# An antibody Fv against a GRAM domain-containing protein

The starting design was an antibody Fv seated on a largely hydrophobic patch of a GRAM domain-containing protein from an unclassified Synechococcus. Every structure and outcome here reflects a computed view of the interface, and none was measured in a laboratory.

Target: MQTKLEAGEAILRKSPANHQRGIEAVGGRLYLTQQRLIFEAHAFNVQTGATVVPLPSITALRKDWTLLFGAIPVFPNCLVVSSQAGEDNRFTLFRRTPWIEEIQKLKGMT

Starting design: VH: QVQLVQSGAEVKKPGSSVKVSCKAFGGSLSNYLVSWVRQAPGQGLEWMGRIIPIYDHANYAQKFQGRVTLIADKSTNTAYMELSSLRSEDTAVYYCAGLEIFNPKNPLDIWGQGTMVTVSS VL: DIQMTQSPSSLSASVGDRVTITCRASQGIKYALAWYQQKPEKAPKSLIYAASRLRSGVPSRFSGSGSGTDFTLTISSLQPEDFATYYCQQYLGNRSTFGGGTKVEIK

Modelled complex:
Amino acid sequence: MQTKLEAGEAILRKSPANHQRGIEAVGGRLYLTQQRLIFEAHAFNVQTGATVVPLPSITALRKDWTLLFGAIPVFPNCLVVSSQAGEDNRFTLFRRTPWIEEIQKLKGMT
Amino acid sequence: QVQLVQSGAEVKKPGSSVKVSCKAFGGSLSNYLVSWVRQAPGQGLEWMGRIIPIYDHANYAQKFQGRVTLIADKSTNTAYMELSSLRSEDTAVYYCAGLEIFNPKNPLDIWGQGTMVTVSS
Amino acid sequence: DIQMTQSPSSLSASVGDRVTITCRASQGIKYALAWYQQKPEKAPKSLIYAASRLRSGVPSRFSGSGSGTDFTLTISSLQPEDFATYYCQQYLGNRSTFGGGTKVEIK
């Protein structure tokens, strides 16, 4: 993990994932901490840093289909993370339910 | 190298049904999204629907909802399109087309040879 | 379903001409547009996907542009083998729609 964590912040969950960036799916890892979701692309420093979604900013979590070419639903394995700050973040995950449950639990504790 | 081979031409009476087959050779149908497209003589391409065989999940154009059924038989590596309540307007060449779904960087897009279906009284 | 309006329905052009074909979607489809070439008595051939991305093996004289509702296929220098009918296809989401086609005739 390249992103620096804050004092007392720990990785609670991690998984290989794809992040939908336009018509491309970018491979990397998704991390959950007490404070945020962090996606890091496999390609080191590919013009962008990590994608960070603060847990308080999350307004909705839903299951959806992964989109080929950003448009064609082909795999029923996408987690959609809606936030106050912008467009939805779409992550392809092996198992979505544990992520949803843990994020909701963390948000309910605060 | 994957190929899609369709069943032969058919002549049908109005009110009957037709079932066109589309068999994959040289690869697994489960690696593809399969679309069905028809073309009436002298007319353009018309999208009918698609199926994702690995999930047995199909979507249909509004015009064909209720009349078309898409089927994937993974055991025989064959997709089927069944169109019911045939009319003369259903006379067309019917194509199956496969789009590779596990290679998003350069997915293959392959077409069957087409199947002529003639609906006549 | 999303309607695709393609124009012109036909055109005649000479070898070497620049040819432009347009498609308009009835609602926004982002970049979810493909272009196909079909020769008589043959299955269609995919040329372009995602509005502007050339399929492998397609000559570089073909190009696509546009996003949202308005899209263009351009042939920069028409060749004898480009005599065909061209179709756009929107593929956003669960359902797809073809345009009406453009027949390109070579003088």

Binder residues are marked HC (heavy chain) or LC (light chain) and numbered sequentially along each chain; unmarked residues belong to the target.

CDR-H2 covered W65 and V74 through P76, while CDR-H3 lay against L68, F69, V74 and F75. CDR-L3 met F69, A71 and I72, and CDR-L2 reached I23 and E24. Each candidate was compared with the working design, the best so far, and only improvements were carried forward.

## CDR-H2 and the light-chain contacts

The HC I52L variant's predicted grip on the target was tighter than before. Isoleucine had packed against V74 alone, whereas leucine also reached W65, perhaps because it branches farther from the backbone. HC R50 also gained a hydrogen bond to the P73 backbone. The replacement was kept.

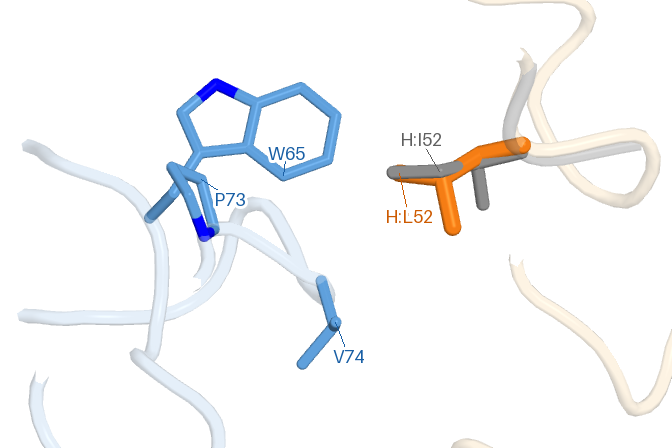
HC I52L beside W65, P73 and V74, with the old side chain gray, the new one orange and target residues blue. In every panel, a dashed line is a polar contact in that particular model; a bond that most other predictions lack is treated as absent in the text.

Predicted binding under HC R50M with LC Y49F was impaired. Methionine gave up arginine's hydrogen bond to P73, while phenylalanine still rested on F69. The lost bond was the likelier cause, although neither replacement was tested alone.

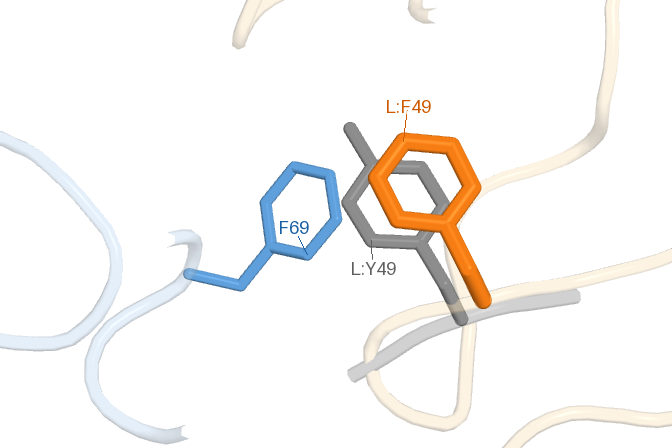
LC Y49F beside target F69.

The computed binding verdict on LC S52Y was steady. Serine had made no lasting contact, and the larger tyrosine only grazed I23.

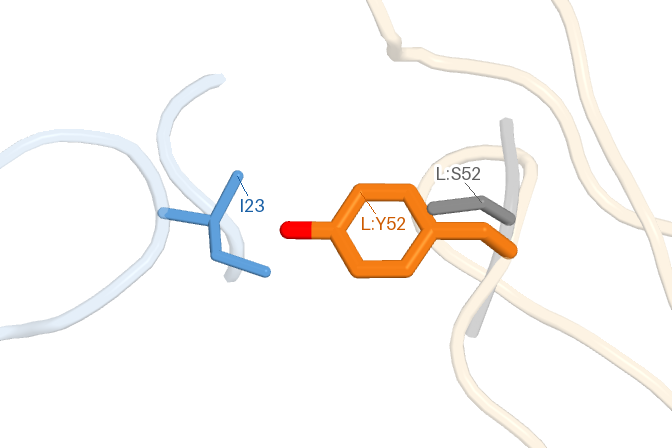
LC S52Y beside target I23.

The modelled effect of LC S52Y with LC G93R on binding was an improvement. Arginine kept glycine's backbone hydrogen bond to A71, added a salt bridge to D64 and packed against L67, despite the like charge of R90 nearby. Since the tyrosine alone had been neutral, arginine probably supplied the gain. Both replacements entered the working design.

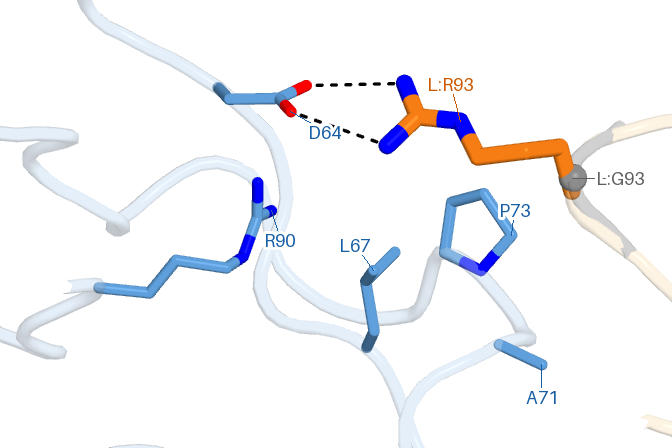
LC G93R among target D64, L67, A71 and R90.

## The hydrophobic patch and the D64 site

With HC L52T and HC I101Y, the binder was predicted to hold the target more loosely. Threonine lost W65 and only brushed V74, which HC L33 now contacted. Tyrosine kept isoleucine's partners, V74 and F75. Either threonine's lost packing or tyrosine's bulk could have been responsible.

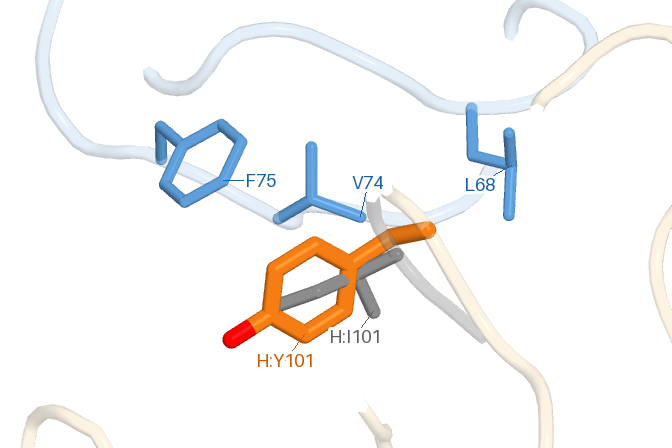
HC I101Y beside target L68, V74 and F75.

Under HC Y55L with HC L99N, expected binding was far worse. The new leucine kept W65 but traded F75 and P76 for V74, and the polar asparagine met F69 instead of L68. HC L52 lost W65 and LC R93 lost L67. New packing by HC I54 and HC P104 apparently could not compensate.

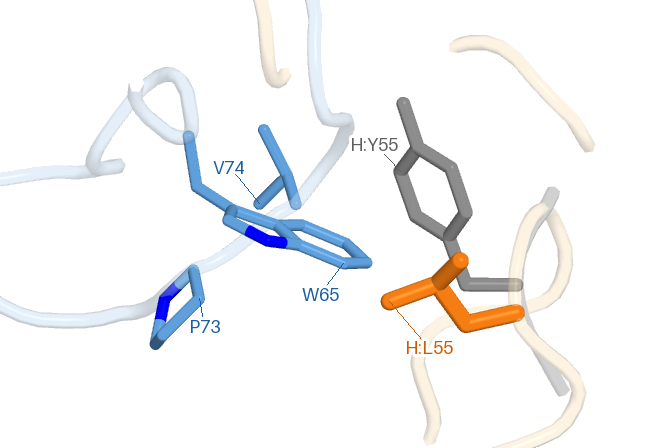
HC Y55L near target W65, P73 and V74, with the old binder overlaid on the new pose.

The candidate with HC F102L and LC R93V had a far looser predicted grip. Leucine still met F75, but valine lost D64 and L67, keeping only the backbone bond to A71. Removing an aromatic partner from F75 may have added to the cost.

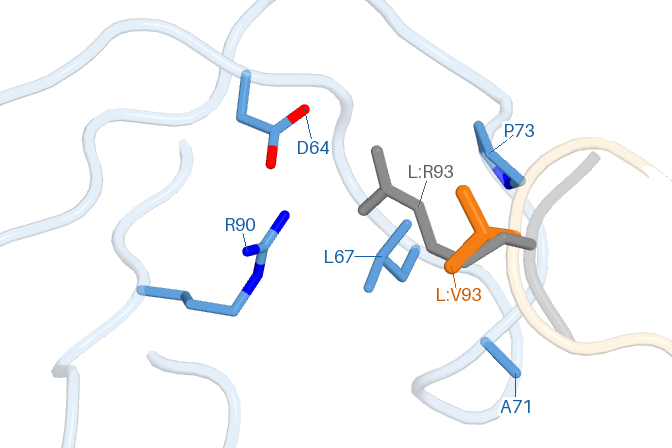
LC R93V among target D64, L67, A71 and R90.

Modelled binding under HC I101W was severely impaired. Tryptophan still touched V74 and F75, but the pose shifted, separating HC L52 from W65, HC F102 from F75 and LC Y91 from F69. The double ring was probably too large for the space isoleucine had filled.

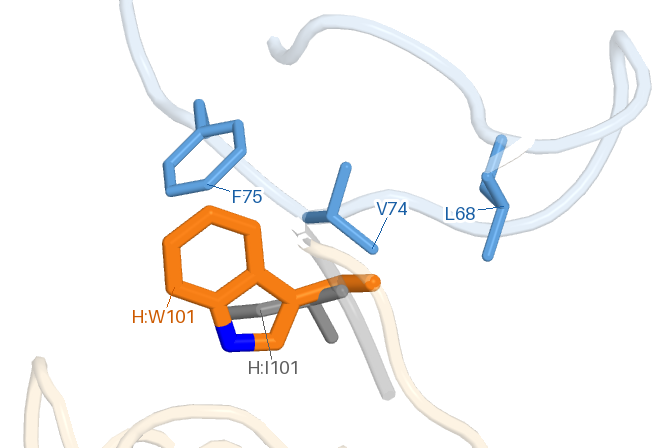
HC I101W beside target L68, V74 and F75.

For HC L52I with LC R93G, the computed verdict was weaker binding. Restoring these starting residues removed the HC contact with W65 and the LC contacts with D64 and L67, mirroring the earlier gains.

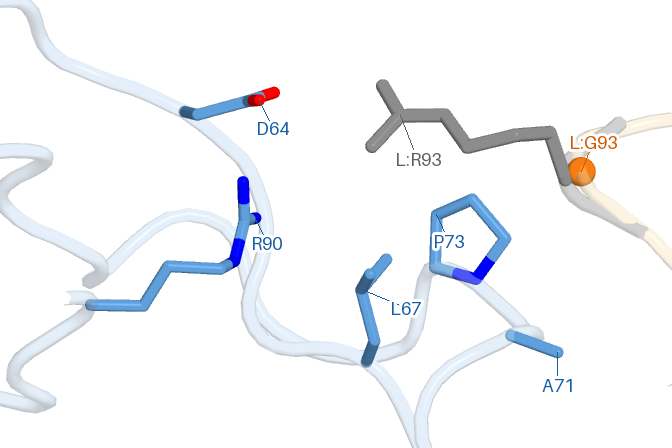
LC R93G among target D64, L67, A71 and R90.

The predicted effect of LC R53K with LC R93G was a reduction in binding. Lysine stayed against I23 but lacked the salt bridge to E24, while glycine gave up D64 and L67. Two salt bridges vanished together, so this candidate could not separate their costs.

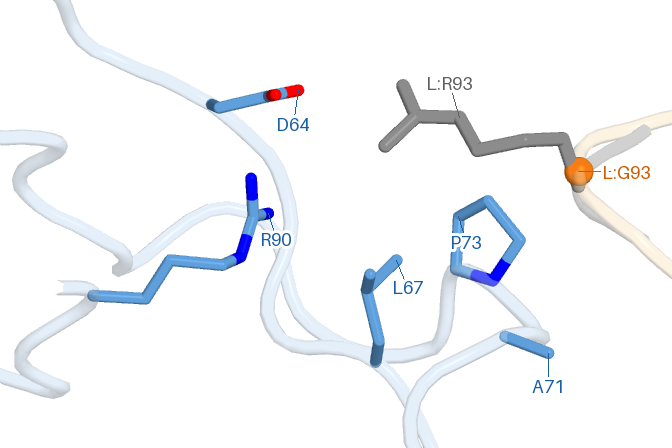
LC R93G near target D64, L67, A71 and P73.

Given HC E100V and LC R93H, the binder was expected to bind more loosely. Valine, like glutamate, only skimmed L68. Histidine retained L67 and A71 but not the D64 salt bridge, consistent with a shorter, mostly uncharged side chain. HC L99 also lost L68, and LC Y91 lost F69, leaving the cause uncertain.

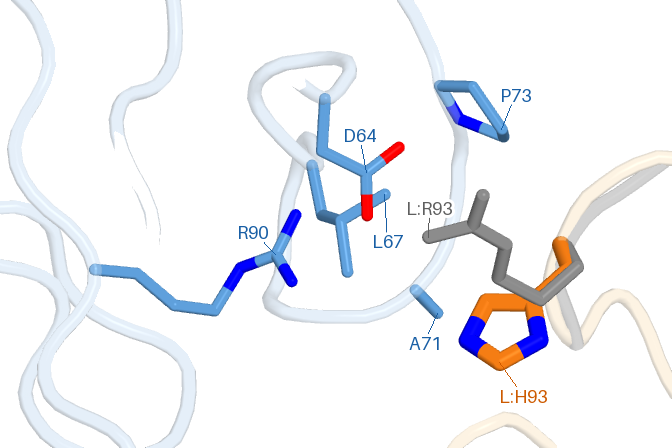
LC R93H among target D64, L67, A71 and R90.

Under HC Y55E with LC R55K, predicted binding was much worse. Glutamate kept F75 and P76 but lost W65, and lysine dropped a faint contact with F69. The pose moved, taking HC L52 off W65 and LC R93 off L67. A charged group plausibly suited this nonpolar surface less than tyrosine's ring had.

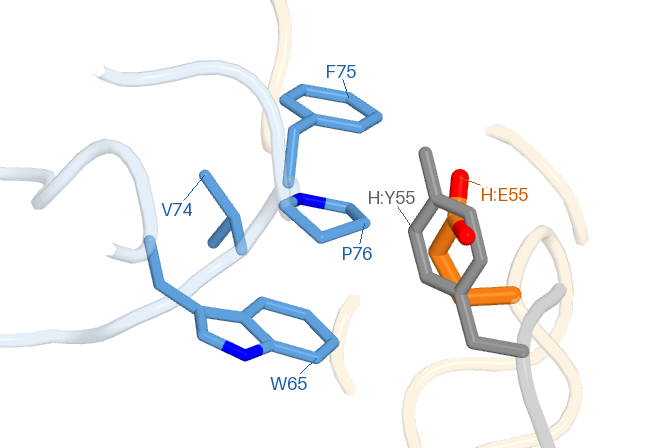
HC Y55E beside target W65, V74, F75 and P76.

## Around I23 and P73

The LC Y31F variant's modelled grip was no tighter or looser than before. Tyrosine had no stable contact and phenylalanine scarcely reached I23, so the hydroxyl seemed dispensable.

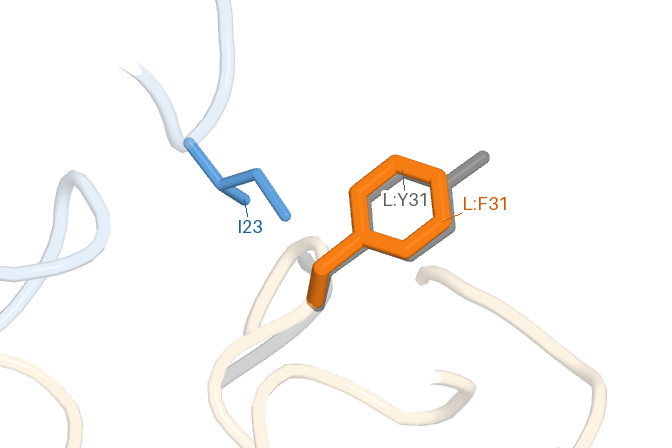
LC Y31F beside target I23.

Computed binding under HC R50G, LC Y52E and LC N94I was greatly impaired. Only glancing contacts disappeared: HC R50 with I72 and P73, LC Y52 with I23, and LC N94 with P73. These did not explain so large a drop, though glycine may have loosened CDR-H2.

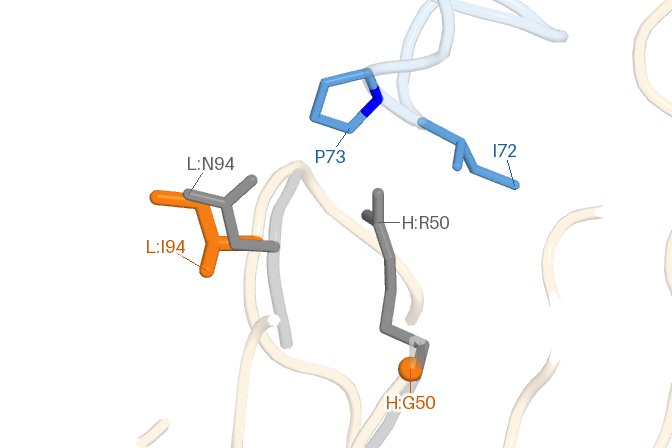
LC N94I and HC R50G near target I72 and P73.

## CDR-H3 and the light-chain salt bridges

For HC E100D, HC N106S and HC L108N together, the predicted verdict was improved binding. Aspartate lost glutamate's slight touch on L68, serine newly grazed F69, and HC position 108 remained out of contact. The larger changes were nearby: HC L99 gained F69 and I72, and HC I101 gained L68, although LC Y91 lost F69. The loop may have settled more closely onto the patch, but no single replacement could be credited. All three were kept.

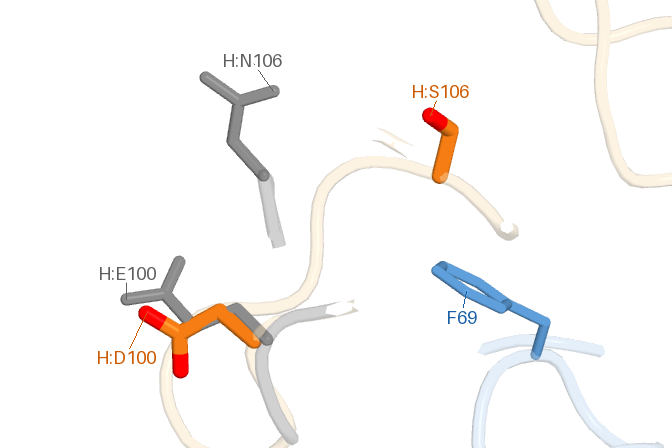
HC E100D and HC N106S near target F69.

Judged against this working design, the effect of HC I101Y was a large reduction in predicted binding. Isoleucine had nestled among L68, V74 and F75; with tyrosine, no reliable pose emerged, so its contacts could not be read. As with tryptophan, excess bulk was a reasonable inference.

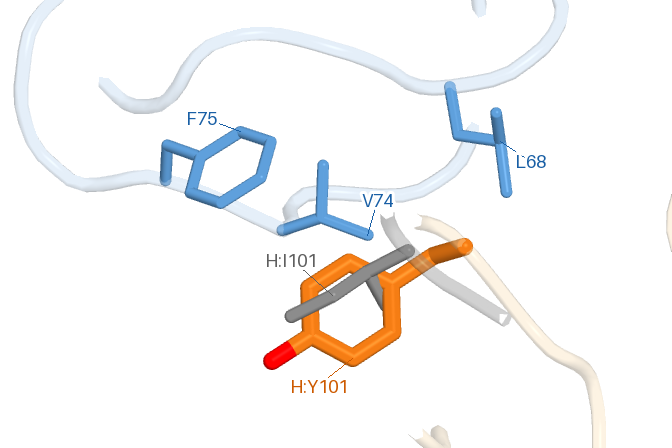
HC I101Y with target L68, V74 and F75.

With HC S106D, LC R53K and LC R93G, the binder held the target more loosely in the prediction. Aspartate brushed F69 as serine had, lysine lacked the E24 bridge, and glycine again lost D64 and L67. The light-chain losses were the likelier explanation.

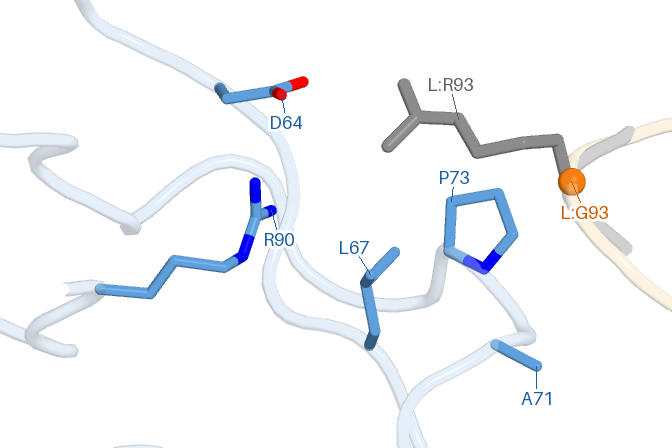
LC R93G beside target D64, L67, A71 and R90.

Under LC R53K alone, modelled binding was essentially unaffected. Here lysine preserved both the packing against I23 and the bridge to E24. This pointed to LC R93G as the main liability when the two had been combined. The working design retained LC R53.

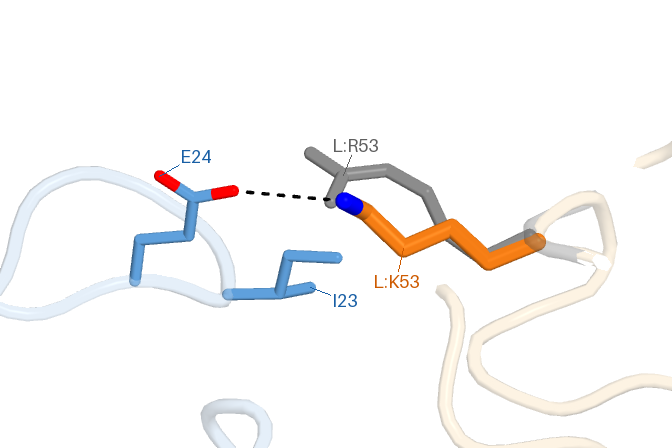
LC R53K beside target I23 and E24.

## The whole interface

The best design carried HC I52L, HC E100D, HC N106S, HC L108N, LC S52Y and LC G93R. Its predicted binding was far better than that of the starting design, and its interface was modelled with confidence.

Final design: VH: QVQLVQSGAEVKKPGSSVKVSCKAFGGSLSNYLVSWVRQAPGQGLEWMGRILPIYDHANYAQKFQGRVTLIADKSTNTAYMELSSLRSEDTAVYYCAGLDIFNPKSPNDIWGQGTMVTVSS VL: DIQMTQSPSSLSASVGDRVTITCRASQGIKYALAWYQQKPEKAPKSLIYAAYRLRSGVPSRFSGSGSGTDFTLTISSLQPEDFATYYCQQYLRNRSTFGGGTKVEIK

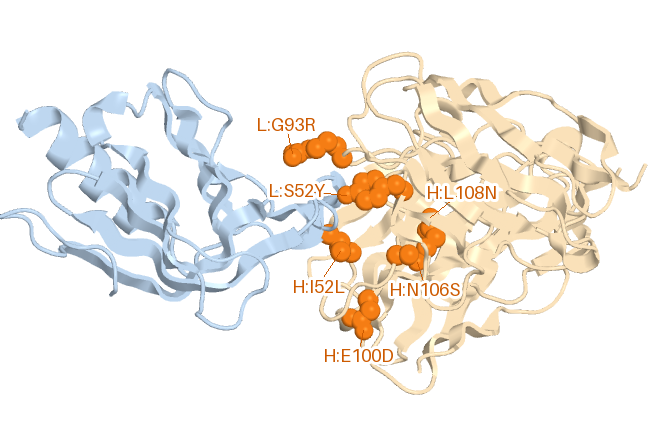
The final complex, with the target pale blue, the binder pale orange and side chains that differ from the start as orange spheres.

The predictions favored close nonpolar packing across the target's W65 to P76 stretch: leucine at HC 52, tyrosine at HC 55, and HC L99, HC I101 and HC F102 from CDR-H3, with HC R50 beside P73. They also favored arginine at LC 93, reaching both D64 and L67, while either arginine or lysine at LC 53 could pair with E24.

They disfavored large aromatic rings at HC 101, and every candidate that gave up HC R50, HC L52, HC Y55 or LC R93, although those losses always came with other replacements. Single replacements that merely grazed I23 made little predicted difference.